Biochemist: A lone histidine sits in the helical site on FliS, a flagellar secretion chaperone from a gammaproteobacterium, close to a pair of phenylalanines.

The target is: MSALALKAYRNTALDSRCEDSSKRDLVIMMYDAAIDAIRIAREHALRQERRAVNASTTRALSILSGLRETLDVEKGGSVAAHLNDFYQFLMRRLVRAGASSSTEDLAECQDLLGQVREAWAAIAPQTVGEVNRRMFVVHS

The starting minibinder is: LSDLFLFTLSLLKATYDAIMQQIEIAATSGGETARQAREIVARGFKVFEKHVKKTAKTASPEGREILRELYNSLYREVNK

Here is the predicted structure of the unmutated complex.
Amino acid sequence: MSALALKAYRNTALDSRCEDSSKRDLVIMMYDAAIDAIRIAREHALRQERRAVNASTTRALSILSGLRETLDVEKGGSVAAHLNDFYQFLMRRLVRAGASSSTEDLAECQDLLGQVREAWAAIAPQTVGEVNRRMFVVHS
Amino acid sequence: LSDLFLFTLSLLKATYDAIMQQIEIAATSGGETARQAREIVARGFKVFEKHVKKTAKTASPEGREILRELYNSLYREVNK
């Protein structure tokens, strides 16, 4: 487990008894937080509130950086390599979208991240302990 | 091929590879492990199919050919 993954675990693991399930749930939560930050950036871009666009975009970039650092390249193989490329490209595109306050480019970033979140949810939930009610109820 | 297409293709390839890993687990494991892997393959393929169709709507003829080949490859693996 990387130092970042352990750190992220501490920040969100309040009452969880299932460490592996908690890591998967953390990734889903991080995707949702990044998607929400891009949504908020889009709303500010529609109102031409450039400083708020930059703030919301920076939040999304920080979350994506954390997602990238939690990748287990040793166990993930080609999946992790492709995800790393995905995060890297998305982060570059998001920097440009935020700098230009482009609602279309922000929406595109949001949609692409939504697609990976959807795939991750379908593929990753081998999930002893997925039923930890407190972790899921907190953010619904 | 556009940057967006290549970016989306990268995500589709990640999904493809993840599904193939689960196909292998299903083939080499028994019991609950194999059952769970098969369920993941089914769920993952539905999402993969959805995302291929979405990407194809805005892809060039060349991009659609690449997507068709990728889809057909995984379809064969899932249904063998």

How do they meet?

Structural biologist: The binder's first helix lies along the target's His82, Phe86, Phe89 and Leu112, while its second runs from Asp111 past Glu118 to Ile123. All structures and binding effects here are computed, not measured.

Biochemist: The first trial changes the binder's Thr8 to Lys. What happens?

Structural biologist: The edit is expected to enhance affinity. In the first helix, threonine only grazes the target's Leu112, whereas lysine rests against it, probably using the hydrocarbon stretch of its longer side chain. This becomes the running best, on which we build.

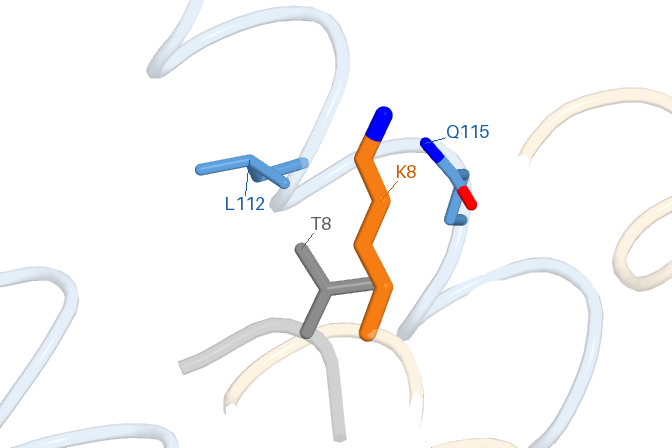
Thr8 to Lys near Leu112 and Gln115, with the old side chain gray, the new one orange and target residues blue. Throughout, dashed lines are the polar contacts of just the one model drawn; only those that persist from model to model count as bonds in the text.

Biochemist: What about Gln36 to Leu, in the second helix?

Structural biologist: That is expected to reduce affinity. Glutamine brushes the target's Gln126, while leucine finds no lasting partner. The binder's Leu11 also loses the target's Gln115, and its Arg43 loses a hydrogen bond to the Ala124 backbone, so the cost may be partly indirect. We keep Gln36.

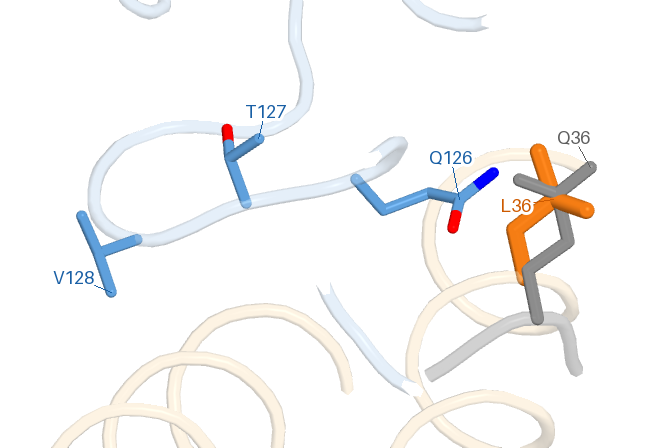
Gln36 to Leu, with the target's Gln126, Thr127 and Val128.

Biochemist: And Lys50 to Gln, farther along that helix?

Structural biologist: Affinity is expected to fall. Lysine forms a salt bridge with the target's Glu118, which neutral glutamine cannot replace. The binder's Leu4 gains the target's Phe89, but Leu11 and Arg43 lose the same contacts as in the previous trial, so the bridge may not be the whole explanation. Lys50 stays.

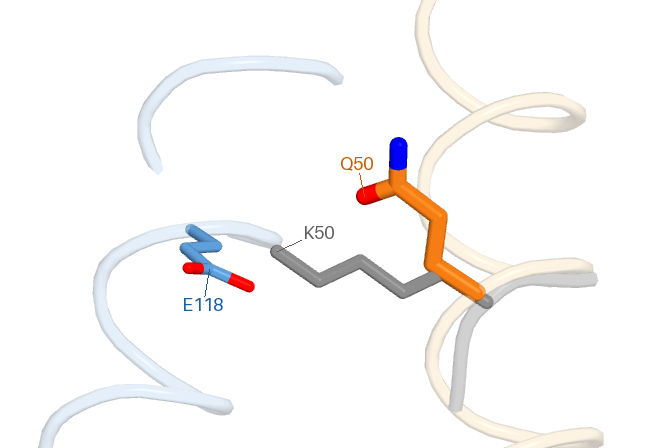
Lys50 to Gln beside the target's Glu118.

Biochemist: Suppose Leu11 goes to Ile and Ile40 to Leu.

Structural biologist: Together they are expected to reduce affinity, and neither is kept. In the first helix, Leu11 nestles against the target's Phe86, Gln115 and Val116; isoleucine, branching nearer the backbone, misses Gln115. Position 40, in the second helix, meets the target's Ile123 either way. That suggests shape matters at 11, though the edits aren't separated.

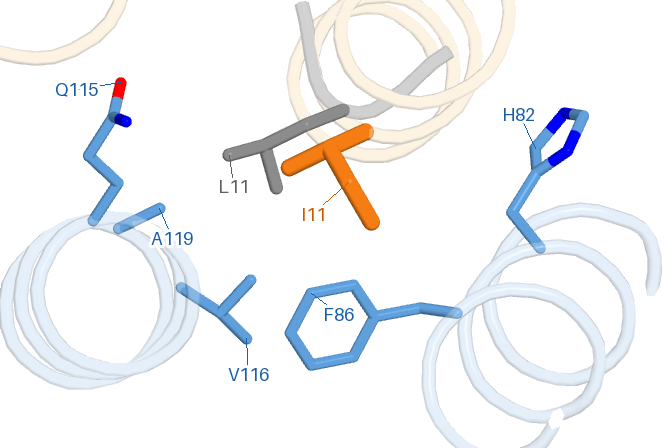
Leu11 to Ile among the target's Phe86, Gln115 and Val116.

Biochemist: How do Phe7 to Tyr and Ala14 to Val fare, both in the first helix?

Structural biologist: We expect lower affinity, so the running best stands. Phe7 touches the target's Phe86, Phe89 and Leu112. Tyrosine keeps the aromatic neighbours and hydrogen-bonds to the Phe86 backbone, but loses Leu112. Valine, like alanine, sits against the target's His82. The binder shifts, trading contacts elsewhere, perhaps to accommodate the added bulk.

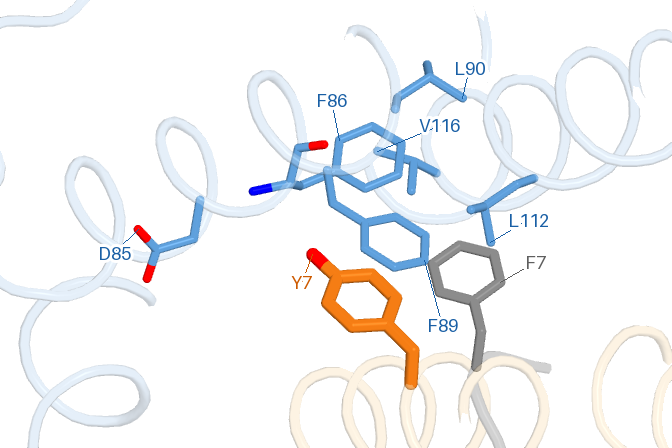
Phe7 to Tyr near the target's Phe86, Phe89 and Leu112.

Biochemist: Take Gln36 to Lys with Arg43 to Phe.

Structural biologist: This pair is expected to reduce affinity sharply, and is dropped. Arg43, in the second helix, lies against the target's Ala122 and hydrogen-bonds to the backbone there and at Ala124. A phenyl ring cannot donate those bonds. But the variant has no reliable placement, so I can't describe new contacts or clear Lys36 of blame.

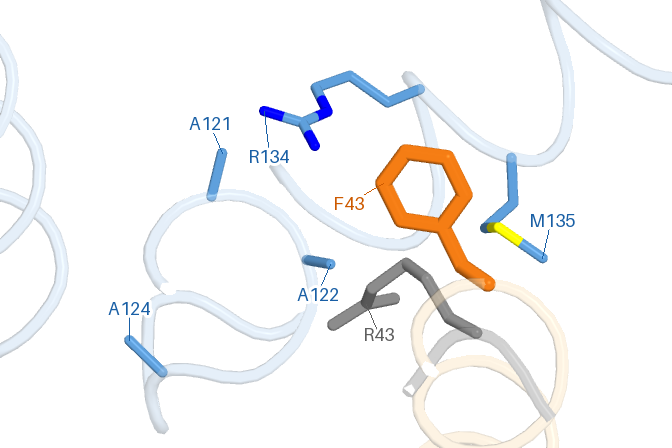
Arg43 to Phe, with the target's Ala121, Ala122 and Ala124.

Biochemist: What comes of Phe7 to Ala with Gln21 to Pro?

Structural biologist: They are expected to enhance affinity greatly. Alanine keeps only the target's Phe89, giving up Phe86 and Leu112, while the binder's Leu4 gains Phe89 and its Ala14 gains Leu83. Removing the ring may let the first helix settle better. Position 21 has no lasting target contact before or after, but proline restricts the backbone and could reshape that helix's end. Neither edit can claim the credit alone, and both join Lys8 in the running best.

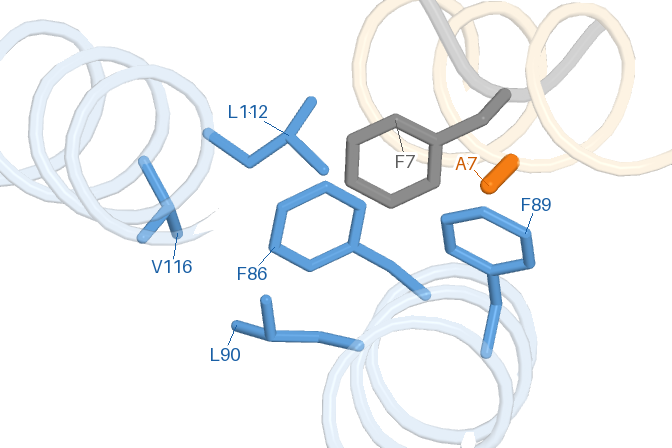
Phe7 to Ala, with the target's Phe86, Phe89 and Leu112.

Biochemist: What does Lys50 to Gln do in this background?

Structural biologist: Here it is expected to leave affinity about unchanged. The salt bridge to the target's Glu118 disappears again, with nothing replacing it, but the earlier losses elsewhere don't recur. Its value apparently depends on the surrounding interface. The running best retains lysine.

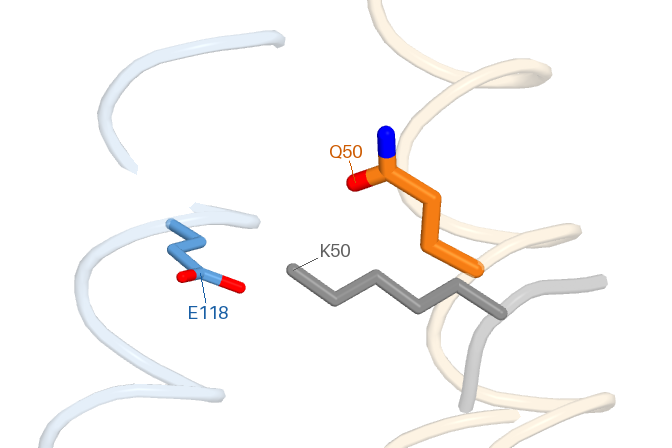
Lys50 to Gln, with the target's Glu118.

Biochemist: Next come Asp3 to Val and Val47 to His.

Structural biologist: A large reduction in affinity is expected, and both are discarded. Val47, in the second helix, fits against the target's Glu118, Ala119 and Ala122. The binder now adopts a different pose, with histidine against Ala124 instead. Early in the first helix, Val3 keeps aspartate's contact with the target's Phe89 and adds Phe86. Histidine may be too large or polar for valine's place, though either edit could drive the move.

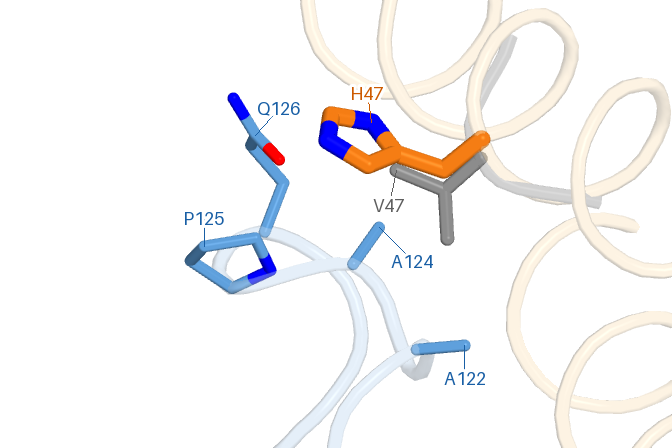
Val47 to His near the target's Ala122 and Ala124, with the old binder laid onto the new pose.

Biochemist: And Ile19 to Leu, late in the first helix?

Structural biologist: Expected affinity hardly moves. Both residues lean on the target's Ile123, which seems to accept either hydrophobic shape. Ile19 remains.

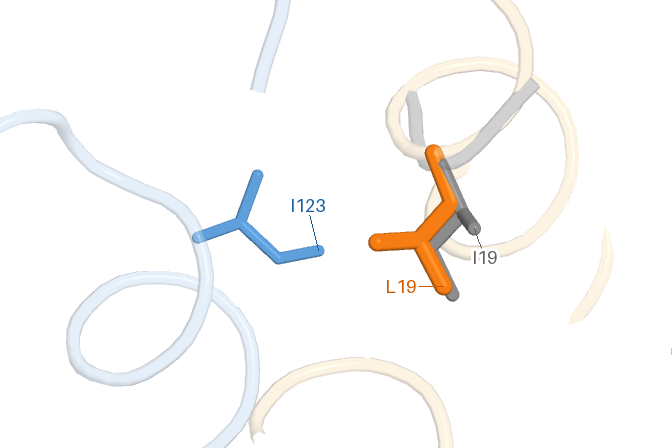
Ile19 to Leu beside the target's Ile123.

Biochemist: How about Asp17 to Leu with Lys50 to Arg?

Structural biologist: Affinity is expected to stay much the same, so neither is adopted. In the first helix, Asp17's hydrogen bond to the target's Ser78 gives way to leucine packing, and the binder's Ser10 picks up the target's His82. Arginine preserves the Glu118 salt bridge. The new packing may offset the lost bond.

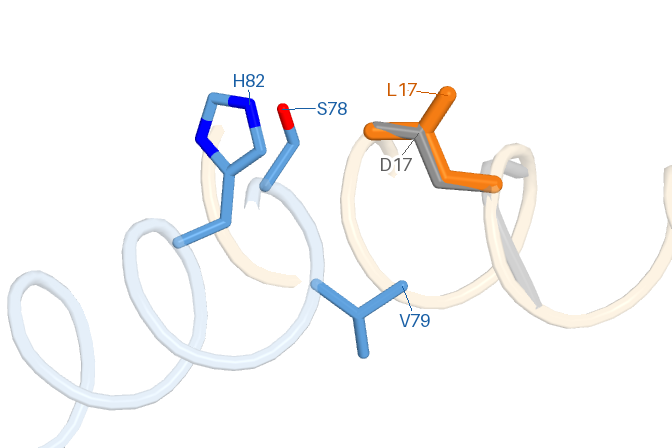
Asp17 to Leu, with the target's Ser78, Val79 and His82.

Biochemist: What if Leu11 and Arg43 both go to Tyr?

Structural biologist: That is expected to reduce affinity greatly, and the running best holds. Tyr11 keeps leucine's partners, the target's Phe86, Gln115 and Val116. Tyr43 still touches Ala122 but lacks arginine's hydrogen bond to its backbone. Contacts even appear elsewhere, with the target's Val79, Gln115 and Glu118. Crowding at 11 or the missing bond could contribute, but the contacts don't explain so large a loss.

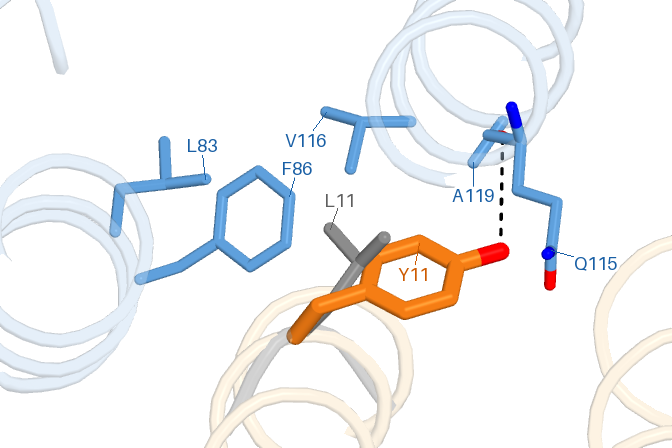
Leu11 to Tyr among the target's Phe86, Gln115 and Val116.

Biochemist: Consider Asp3 to Leu with Lys54 to Arg.

Structural biologist: Expected affinity drops steeply, so we keep neither. Asp3 touches the target's Phe89, and Lys54, in the second helix, forms a salt bridge with its Asp111. The variant can't be placed with confidence, leaving the cause unclear. Arginine retains the charge, and both unfavorable trials at position 3 swap aspartate for a hydrophobic residue, which is only a clue.

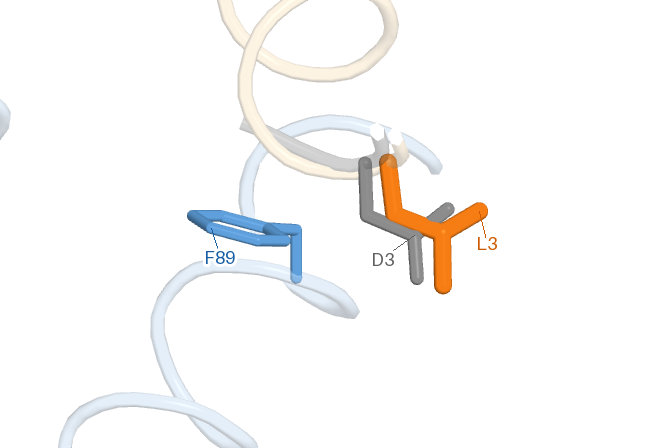
Asp3 to Leu near the target's Phe89, with the variant laid onto the earlier design's pose.

Biochemist: And Gly44 to Arg alone?

Structural biologist: This is expected to reduce affinity severely. Glycine, in the second helix, just skims the target's Ala122 and Ile123. With arginine no dependable pose emerges, plausibly because a long side chain has no room where the helices approach. Gly44 stays.

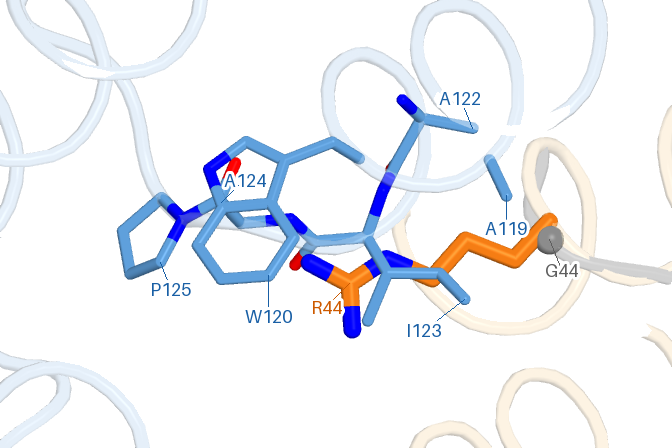
Gly44 to Arg near the target's Ala122 and Ile123, with the variant laid onto the earlier design's pose.

Biochemist: What follows from His51 to Leu with Lys54 to Asn?

Structural biologist: Little change in affinity is expected. Leucine keeps histidine's packing against the target's Gln115 but loses its hydrogen bond to Glu118. Asparagine gives up the Asp111 salt bridge and only brushes Gln115, while the binder's Lys50 gains packing against Glu118. These second-helix polar links seem dispensable here, perhaps because water competes for them. Neither edit carries forward.

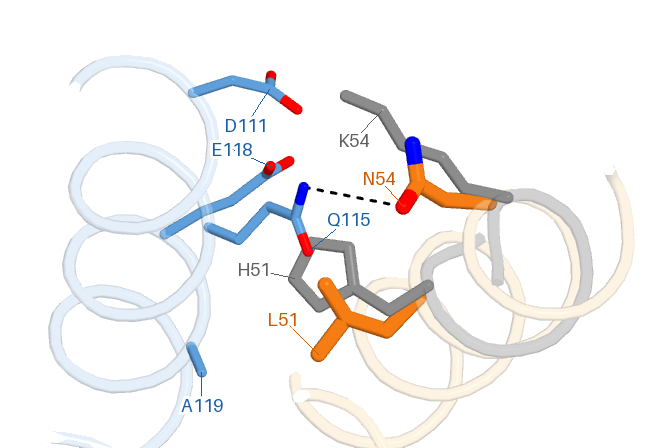
His51 to Leu and Lys54 to Asn, with the target's Asp111, Gln115 and Glu118.

Biochemist: What about Arg43 to Lys?

Structural biologist: It is expected to leave affinity roughly level. Lysine still lies against the target's Ala122 without the backbone hydrogen bond, and the binder's Lys50 and His51 gain packing against Glu118. So losing that bond probably can't alone explain the aromatic variants; flexibility or positive charge may matter more. We keep arginine.

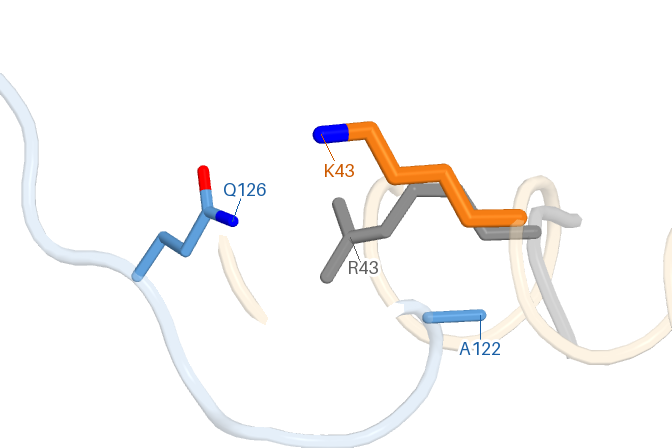
Arg43 to Lys, with the target's Ala122 and Gln126.

Biochemist: And Arg43 to Tyr with Gly44 to Thr?

Structural biologist: We expect these to reduce affinity substantially. Tyrosine again touches the target's Ala122 without bonding to its backbone. Threonine, unlike glycine, both presses against Ala122 and makes that hydrogen bond. The contacts alone don't explain the loss, though extra bulk at either position could hinder a close fit. Neither is kept.

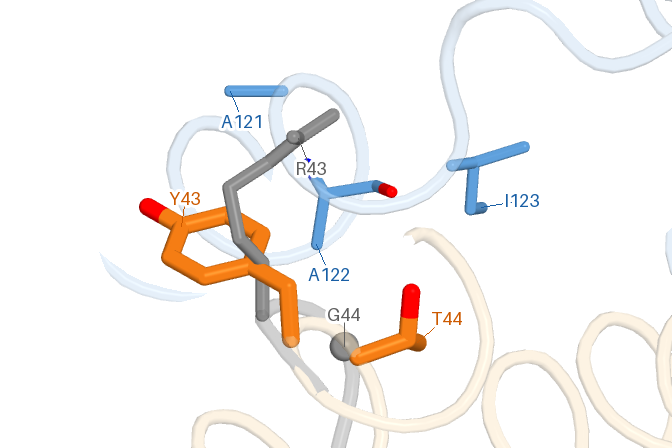
Arg43 to Tyr and Gly44 to Thr, with the target's Ala121, Ala122 and Ile123.

Biochemist: Which design is best overall?

Structural biologist: The one combining Phe7 to Ala, Thr8 to Lys and Gln21 to Pro. It is expected to enhance affinity greatly over the start, and its interface is confidently predicted.

Its sequence is: LSDLFLAKLSLLKATYDAIMPQIEIAATSGGETARQAREIVARGFKVFEKHVKKTAKTASPEGREILRELYNSLYREVNK

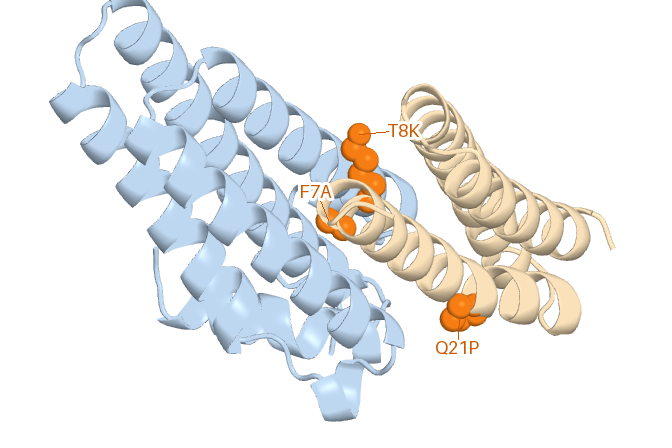
The final complex, with the target pale blue, the binder pale orange and side chains that differ from the start as orange spheres.

Biochemist: So what does this target want from a binder?

Structural biologist: The predictions favor close hydrophobic packing from both helices. In the first, Leu4 and the long side chain of Lys8 cover the target's Leu112, Leu11 fits against Phe86 and Val116, and small Ala7 and Ala14 meet Phe89 and Leu83, with Ala7 supported only alongside Pro21. In the second, they favor compact Val47 against the target's Ala119 and Ala122, glycine at 44, and a flexible, positive residue at 43. Aliphatic side chains at binder positions 19 and 40 cover the target's Ile123.

The polar contacts from binder positions 17, 50, 51 and 54 look more negotiable, although losing Lys50 is unfavorable in an earlier background. The predictions argue against bulk at 44 and leucine at 36 and, less certainly because those edits come in pairs, against rings at 43 or 47, replacing Leu11, and hydrophobic residues at 3.